Mutating a minibinder against a putative Se/S carrier protein

The target is the putative Se/S carrier protein-like domain-containing protein from Campylobacterota, possibly just one domain of it.

Target sequence: MRGYFLLFTTSSALYAHELLGEIEAYKVSLVPTPREFSSDCGMAVYIEGEEIETAMHCLDEHRIEYEFKSVS

Starting binder sequence: SMLKAQLDKLIKQHHVIVDFLEGKDSEEAKNDKPVAEFFIKKMEKAIADPNISAEKMKQLISNARMFKEYVLENAGKLSGDKEAVARLKREAGN

Co-folded model of the target and the binder:
Amino acid sequence: MRGYFLLFTTSSALYAHELLGEIEAYKVSLVPTPREFSSDCGMAVYIEGEEIETAMHCLDEHRIEYEFKSVS
Amino acid sequence: SMLKAQLDKLIKQHHVIVDFLEGKDSEEAKNDKPVAEFFIKKMEKAIADPNISAEKMKQLISNARMFKEYVLENAGKLSGDKEAVARLKREAGN
């Protein structure tokens, strides 16, 4: 499973990147939000791994608002 | 180590940021203060970890710097106190 967490502020993106980076099962990168997902300037967290629900629960637990866009 | 020295400097800078954000009413300040506190704790943990990789330290340094620069760039939106903004930029800059 691969995809992007779209974050609404720079601080949320940096926070999410560090939190998810602690989970050894995932490969995460902080990247500019791909233009096909938003025309707004911003940052996204790219993630590769299994069971993305674990990543979603992590962000939810820390009250980070996001939108997830999967890639095949 | 040079990376742990950079982390220590960033910790001091993030403490200045926490003090700047303390008691501010804006939603942005309320959201950013816990993030600054998280970075302090994470950097302290990294300094204390004898087995931490250089790659993990460089990533943490990069993210903490970006967060600091974000706060400095937006400080005038976070506070109307011009002297507090100037002090923040002086003490947490570079």

However plausible they seem, all structures and binding effects here are computed predictions, not measurements.

The first trial takes the starting binder as the baseline, the best design so far. Its F39, on helix 2, rests against target L14 and E18, while L60, on helix 3, only grazes E18. What does F39M/L60S do?

Prediction: A loss. M39 reaches the same target residues, and S60 makes no lasting contact. New contacts elsewhere, including a salt bridge from binder K45 to target E22, do not rescue the design. Either mutation could be responsible, and neither is kept.

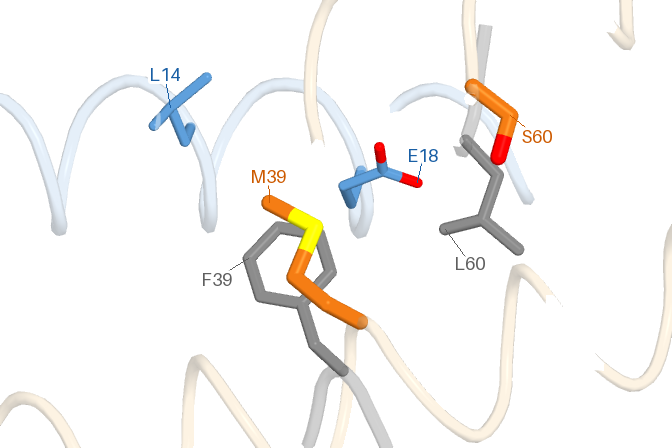
F39M/L60S beside target L14 and E18, with old side chains in gray, new ones in orange and target residues in blue. Only one of the repeated predictions is pictured each time, with dashes for its possible hydrogen bonds; the description keeps to bonds found in a majority of the models.

Suppose the same two binder residues, F39 against target L14 and E18 and L60 at the edge of E18, become valine and glutamate. How does F39V/L60E fare?

Prediction: A large loss, with no reliable placement of the binder on the target. Valine may be too short to cover L14, and glutamate may repel E18, but this trial cannot separate the two effects.

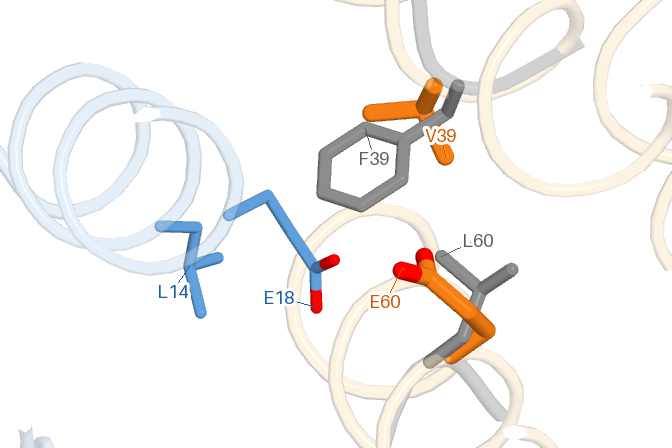
F39V/L60E overlaid on the baseline pose, with target L14 and E18.

Farther along helix 3, binder Y70 leans on target T10. What happens when Y70N exchanges its ring for a small amide?

Prediction: A gain, and Y70N enters the baseline. N70 still touches T10 and adds a hydrogen bond to target S11. A compact polar side chain seems well matched to this patch, where threonine and serine both offer hydroxyl groups.

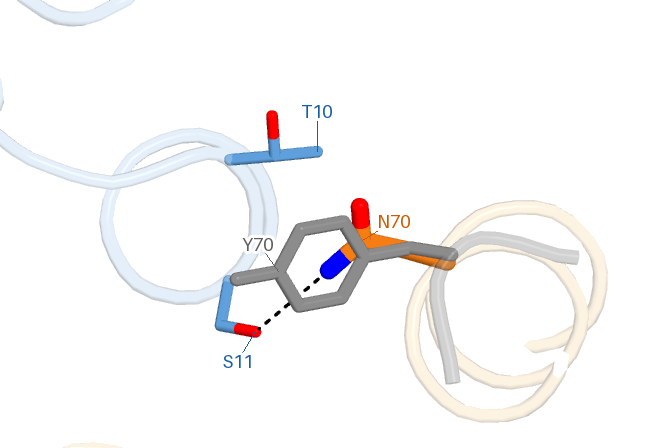
Y70N with target T10 and S11.

In this baseline, binder L60 lies against target E18. What follows from L60F, which keeps the position nonpolar and makes it aromatic?

Prediction: The result is a loss, so leucine stays. F60 also lies against E18, and binder F67 picks up target L14. These contacts do not explain the outcome, though the bulkier ring may fit less comfortably in the available space.

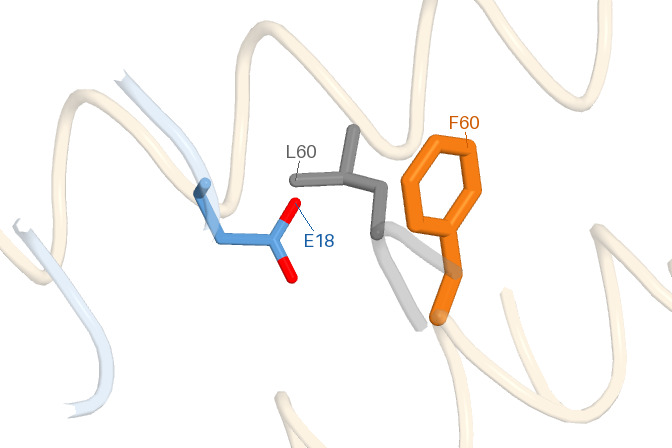
L60F next to target E18.

On helix 2, binder F38 spans target Y15, E18 and L19. How does this mixed surface receive the positive charge of F38R?

Prediction: With a large loss, and the model finds no convincing bound arrangement. Arginine could in principle pair with E18, but the position probably depends more on covering Y15 and L19 with a flat, nonpolar ring.

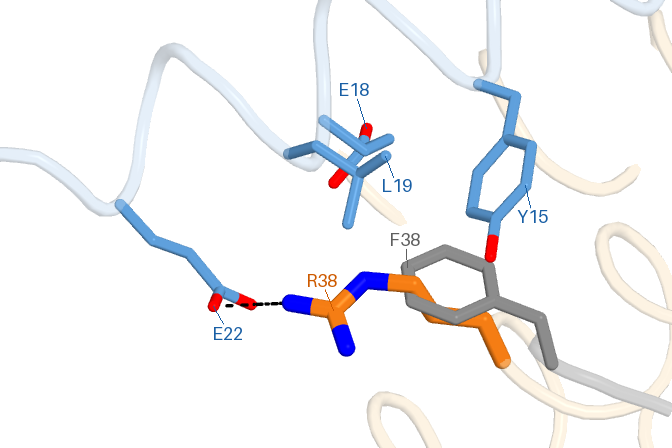
F38R among target Y15, E18, L19 and E22.

Binder N63, on helix 3, forms hydrogen bonds with target H17 and E18. What comes of N63K, which puts a longer, charged side chain there?

Prediction: A loss. K63 lies against H17, hydrogen bonds to it and forms a salt bridge with E18, while binder K42 loses its close packing with target E22. The short amide likely suits the spacing better. A new salt bridge does not by itself make a better design.

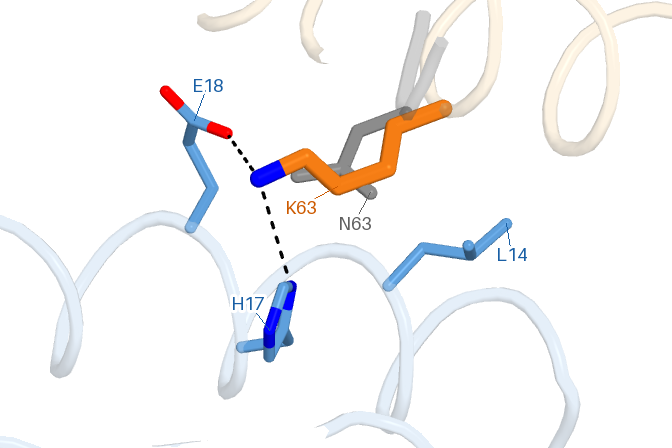
N63K with target L14, H17 and E18.

Back on helix 2, binder F39 covers target L14 and E18, and K42 forms salt bridges with target E18 and E22 while lying along the latter. What is the effect of F39D/K42G?

Prediction: A large loss, leaving no dependable model of the complex. The pair removes a ring and a positive charge and brings an acid toward an acidic surface. Glycine also tends to destabilize helices. Any of these changes could contribute.

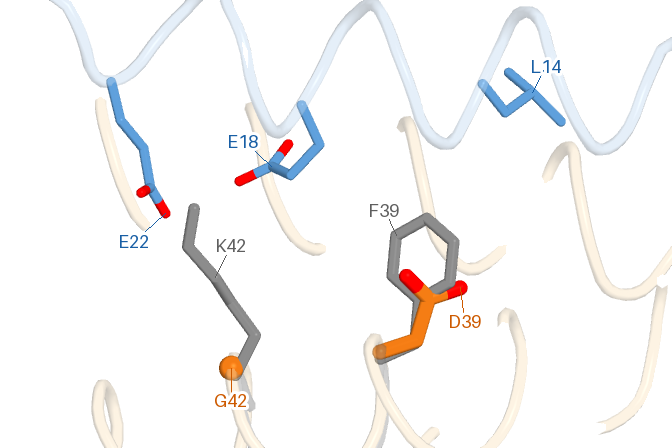
F39D/K42G superimposed on the baseline pose, with target L14, E18 and E22.

Now take binder F39 alone, still seated on target L14 and E18. Where does the uncharged, polar mutation F39N lead?

Prediction: To a large loss, and again the binder cannot be placed with confidence. No charge is added and K42 remains, so replacing this ring with a small amide is enough. Nonpolar coverage of L14 and the stem of E18 appears central to the interface.

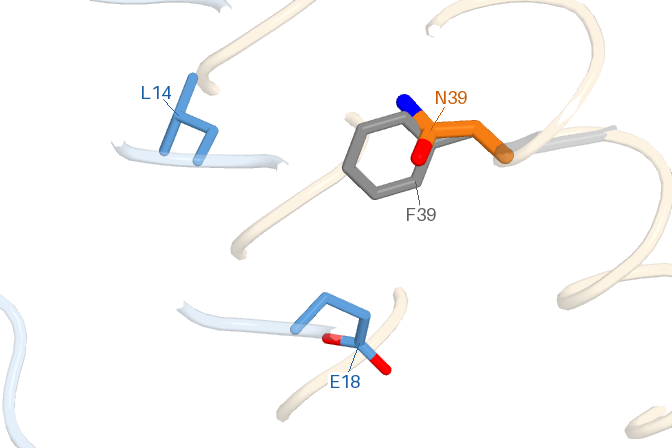
F39N overlaid on the baseline pose, beside target L14 and E18.

Its neighbor in the binder, F38, contacts target Y15, E18 and L19. What does the same exchange, F38N, do there?

Prediction: It brings a loss, although the complex still takes shape. N38 retains only Y15, and binder K42 packs less closely with target E22. Binder N31, F39 and K56 gain contacts with target T9, Y15 and E24, respectively, but these apparently cannot replace the ring's broad coverage.

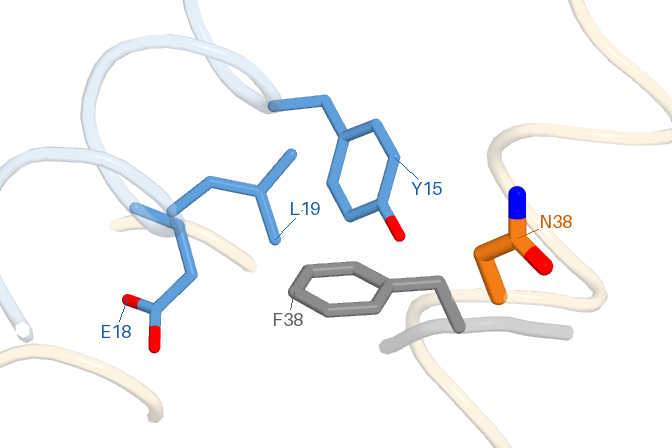
F38N with target Y15, E18 and L19.

Binder K42 pairs with target E18 and E22, whereas G93, in a loop at the binder's end, has no regular partner on the target. What about K42R/G93E?

Prediction: Essentially no change, and the baseline stands. R42 preserves both salt bridges and hydrogen bonds to the backbone of E18, while E93 stays out of the interface. Either long, positive side chain seems able to serve at position 42.

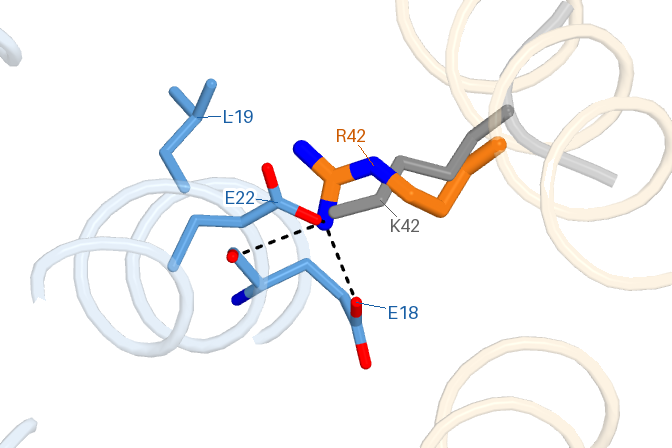
K42R near target E18, L19 and E22.

Binder I11, on helix 1, makes no sustained contact with the target, and D32, on helix 2, hydrogen bonds to target S11. How does I11E/D32E compare with the baseline?

Prediction: About level, so the pair is set aside. Binder E11 finds no target partner, and E32 keeps the bond to S11, though binder K42 loses its packing against target E22. The serine can apparently bond to an acid of either length.

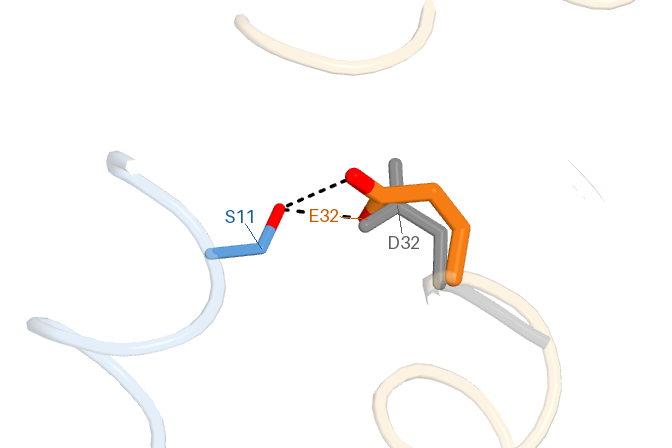
D32E beside target S11.

Return to binder F39 and its contacts with target L14 and E18. What if F39W supplies a larger aromatic group?

Prediction: A loss follows. W39 touches both residues, but binder N63 loses its hydrogen bond to target H17, which suggests that the extra bulk disturbs the neighboring fit. Taken with F39N, this points to a site that selects for size as well as nonpolar character.

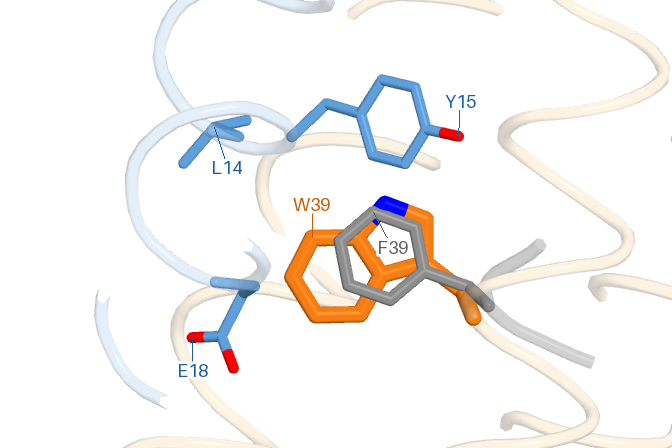
F39W with target L14, Y15 and E18.

Binder K45 sits about a turn beyond K42 on helix 2 and has no persistent target contact. What does K45R do, keeping the charge but changing the group that carries it?

Prediction: It yields a gain and is carried forward. R45 forms a salt bridge with target E22. Arginine's longer reach and broad guanidinium group probably engage that carboxylate more steadily than lysine does from here.

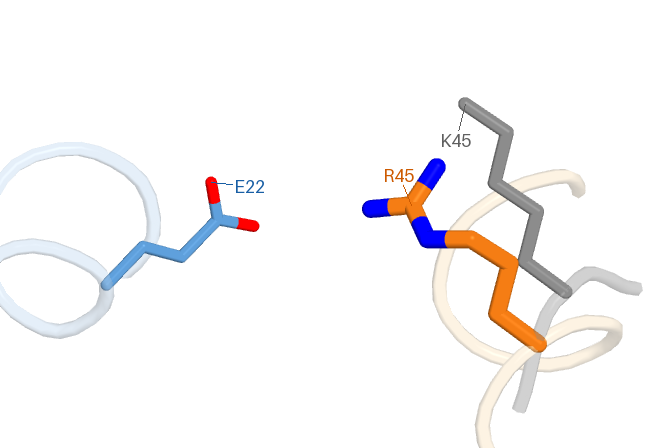
K45R and target E22.

With binder R45 paired to target E22, and F67 on helix 3 resting against target S11, what is the outcome of R45M/F67H?

Prediction: A large loss. M45 has no stable target contact, H67 still meets S11, and binder K42 loses a hydrogen bond to the backbone of target E18. The missing salt bridge is a plausible cause, but the more polar ring at position 67 may matter too.

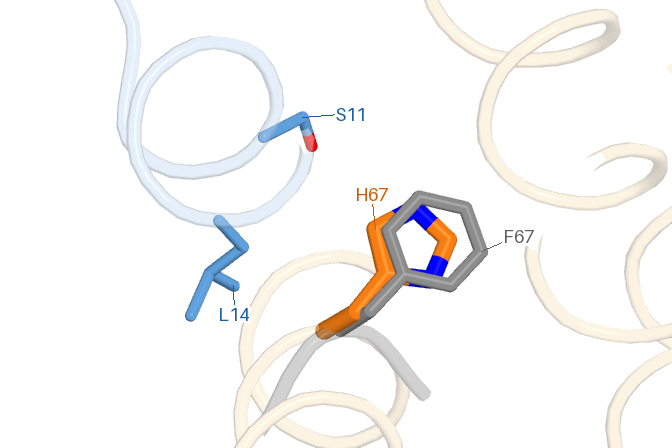
F67H with target S11 and L14.

Binder L60 only brushes target E18 in the current baseline. What happens when L60R offers that acid a positive partner?

Prediction: The design takes a loss. R60 does form the salt bridge, and binder F38 and F67 gain contacts. However, binder K42, Q59 and N63 lose their packing against target E22, H17 and L14, respectively. Accommodating arginine seems to shift the interface at a cost greater than the new pairing repays.

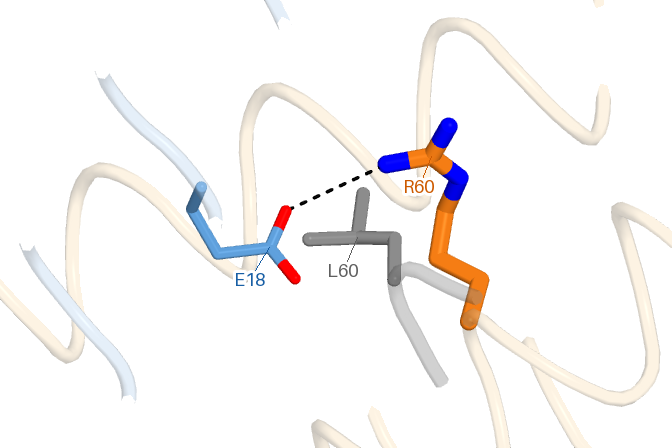
L60R beside target E18.

On helix 2, binder N31 has no consistent target partner, while the adjacent D32 hydrogen bonds to target S11. How does N31F/D32E turn out?

Prediction: As a gain, and both mutations join the baseline. F31 settles against target S11 and S12, and E32 maintains the hydrogen bond. The ring may help by extending the covered surface. D32E made little difference alongside I11E, but neither mutation is tested alone, so the gain belongs to the pair.

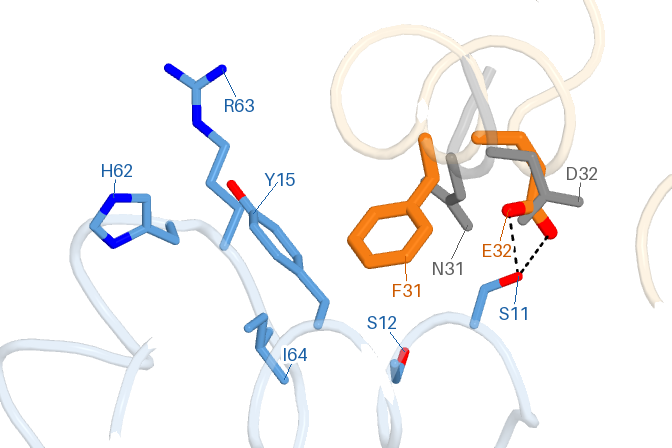
N31F/D32E with target S11, S12, Y15, H62, R63 and I64.

On helix 3, binder N63 touches target L14 and hydrogen bonds to H17 and E18, and binder F67 sits against target S11. What does N63V/F67D bring?

Prediction: A loss. V63 contacts L14 and E18 without the hydrogen bonds, D67 merely skims L14, and binder Q59 leaves H17. Binder F31 and F38 spread onto more of the target, yet this apparently does not offset giving up the amide and the ring together.

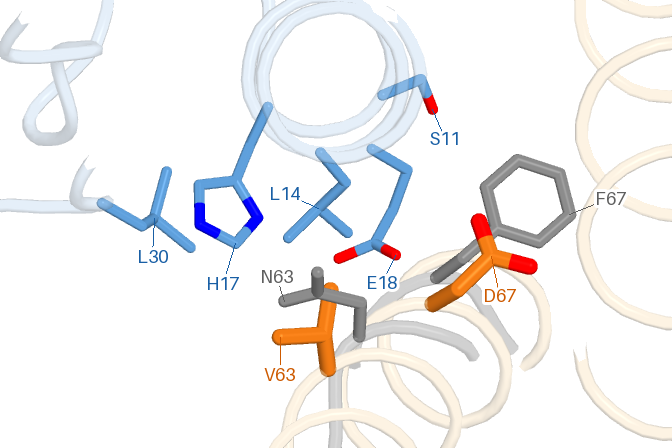
N63V/F67D among target S11, L14, H17, E18 and L30.

Binder F38 covers target Y15, E18 and L19. One turn away, K42 pairs with target E18 and E22 and bonds to the backbone of E18. What results from F38N/K42A?

Prediction: A large loss. N38 reaches only Y15, A42 hardly meets E22, and binder N63 slips off target L14. F38N alone cost less in an earlier baseline, which suggests that removing the lysine's interactions adds to the damage.

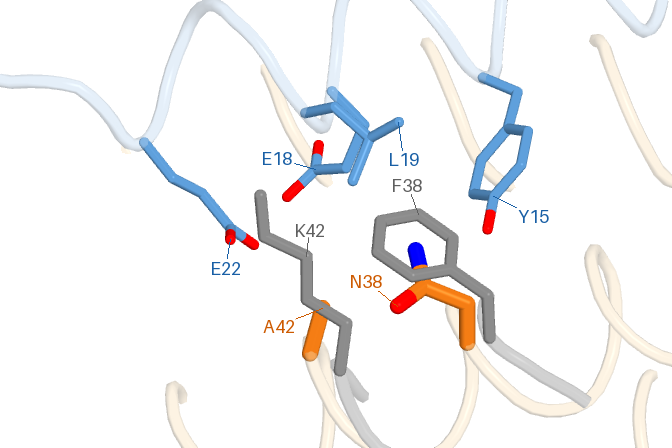
F38N/K42A with target Y15, E18, L19 and E22.

Binder L60 still makes only glancing contact with target E18. What is the effect of L60N, a polar replacement of similar size?

Prediction: The loss is large. N60 has no lasting target contact. Binder F31 and F67 gain contacts, but F39 comes off target L14, and K42 loses both its backbone bond to E18 and its packing with target E22. Leucine may support the binder's own helix packing, holding other residues where the target needs them.

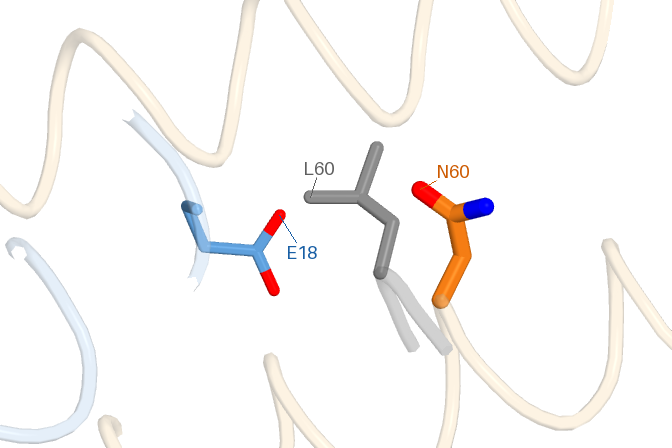
L60N next to target E18.

The best design overall carries N31F/D32E/K45R/Y70N. It shows a large predicted gain over the start, and its interface is modelled with confidence.

Final binder sequence: SMLKAQLDKLIKQHHVIVDFLEGKDSEEAKFEKPVAEFFIKKMERAIADPNISAEKMKQLISNARMFKENVLENAGKLSGDKEAVARLKREAGN

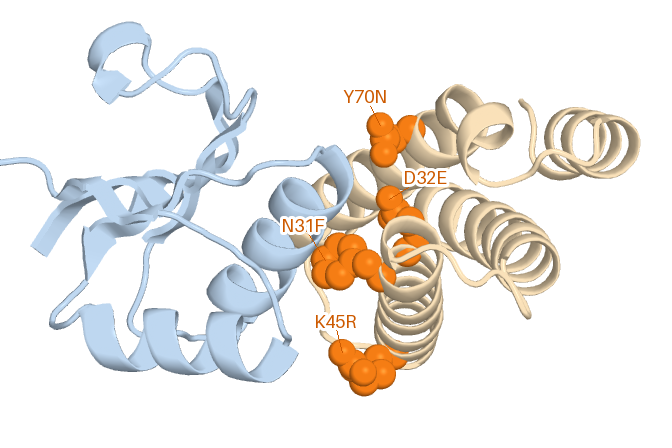
The whole final complex, with the target in pale blue, the binder in pale orange and the side chains of N31F/D32E/K45R/Y70N as orange spheres.

What, then, does this target want from a binder? The predictions favor a nonpolar center on binder helix 2, with V35 against target Y15, F38 across target Y15, E18 and L19, and F39 over target L14 and E18. Beside it they favor long, positive side chains: lysine, or apparently arginine, at binder position 42 for target E18 and E22, and arginine at 45 for E22.

Around target T10, S11 and S12, the favored binder combines F31 and F67 for packing with an acid at 32 and asparagine at 70 for hydrogen bonds to S11. On helix 3, the short amide of N63 bonds to target H17 and E18, flanked by binder Q59 against H17 and M66 against target L14. Leucine is preferred at binder position 60, even though it scarcely meets the target.

The predictions argue against polar or charged replacements for binder F38 and F39, a larger ring at 39, lysine at 63, and aromatic, charged or polar replacements for L60. Paired mutations that remove the positive charge at 42 or 45, or replace F67, also fare worse. They favor new contacts at the edges of the interface that leave its central packing and hydrogen bonds in place.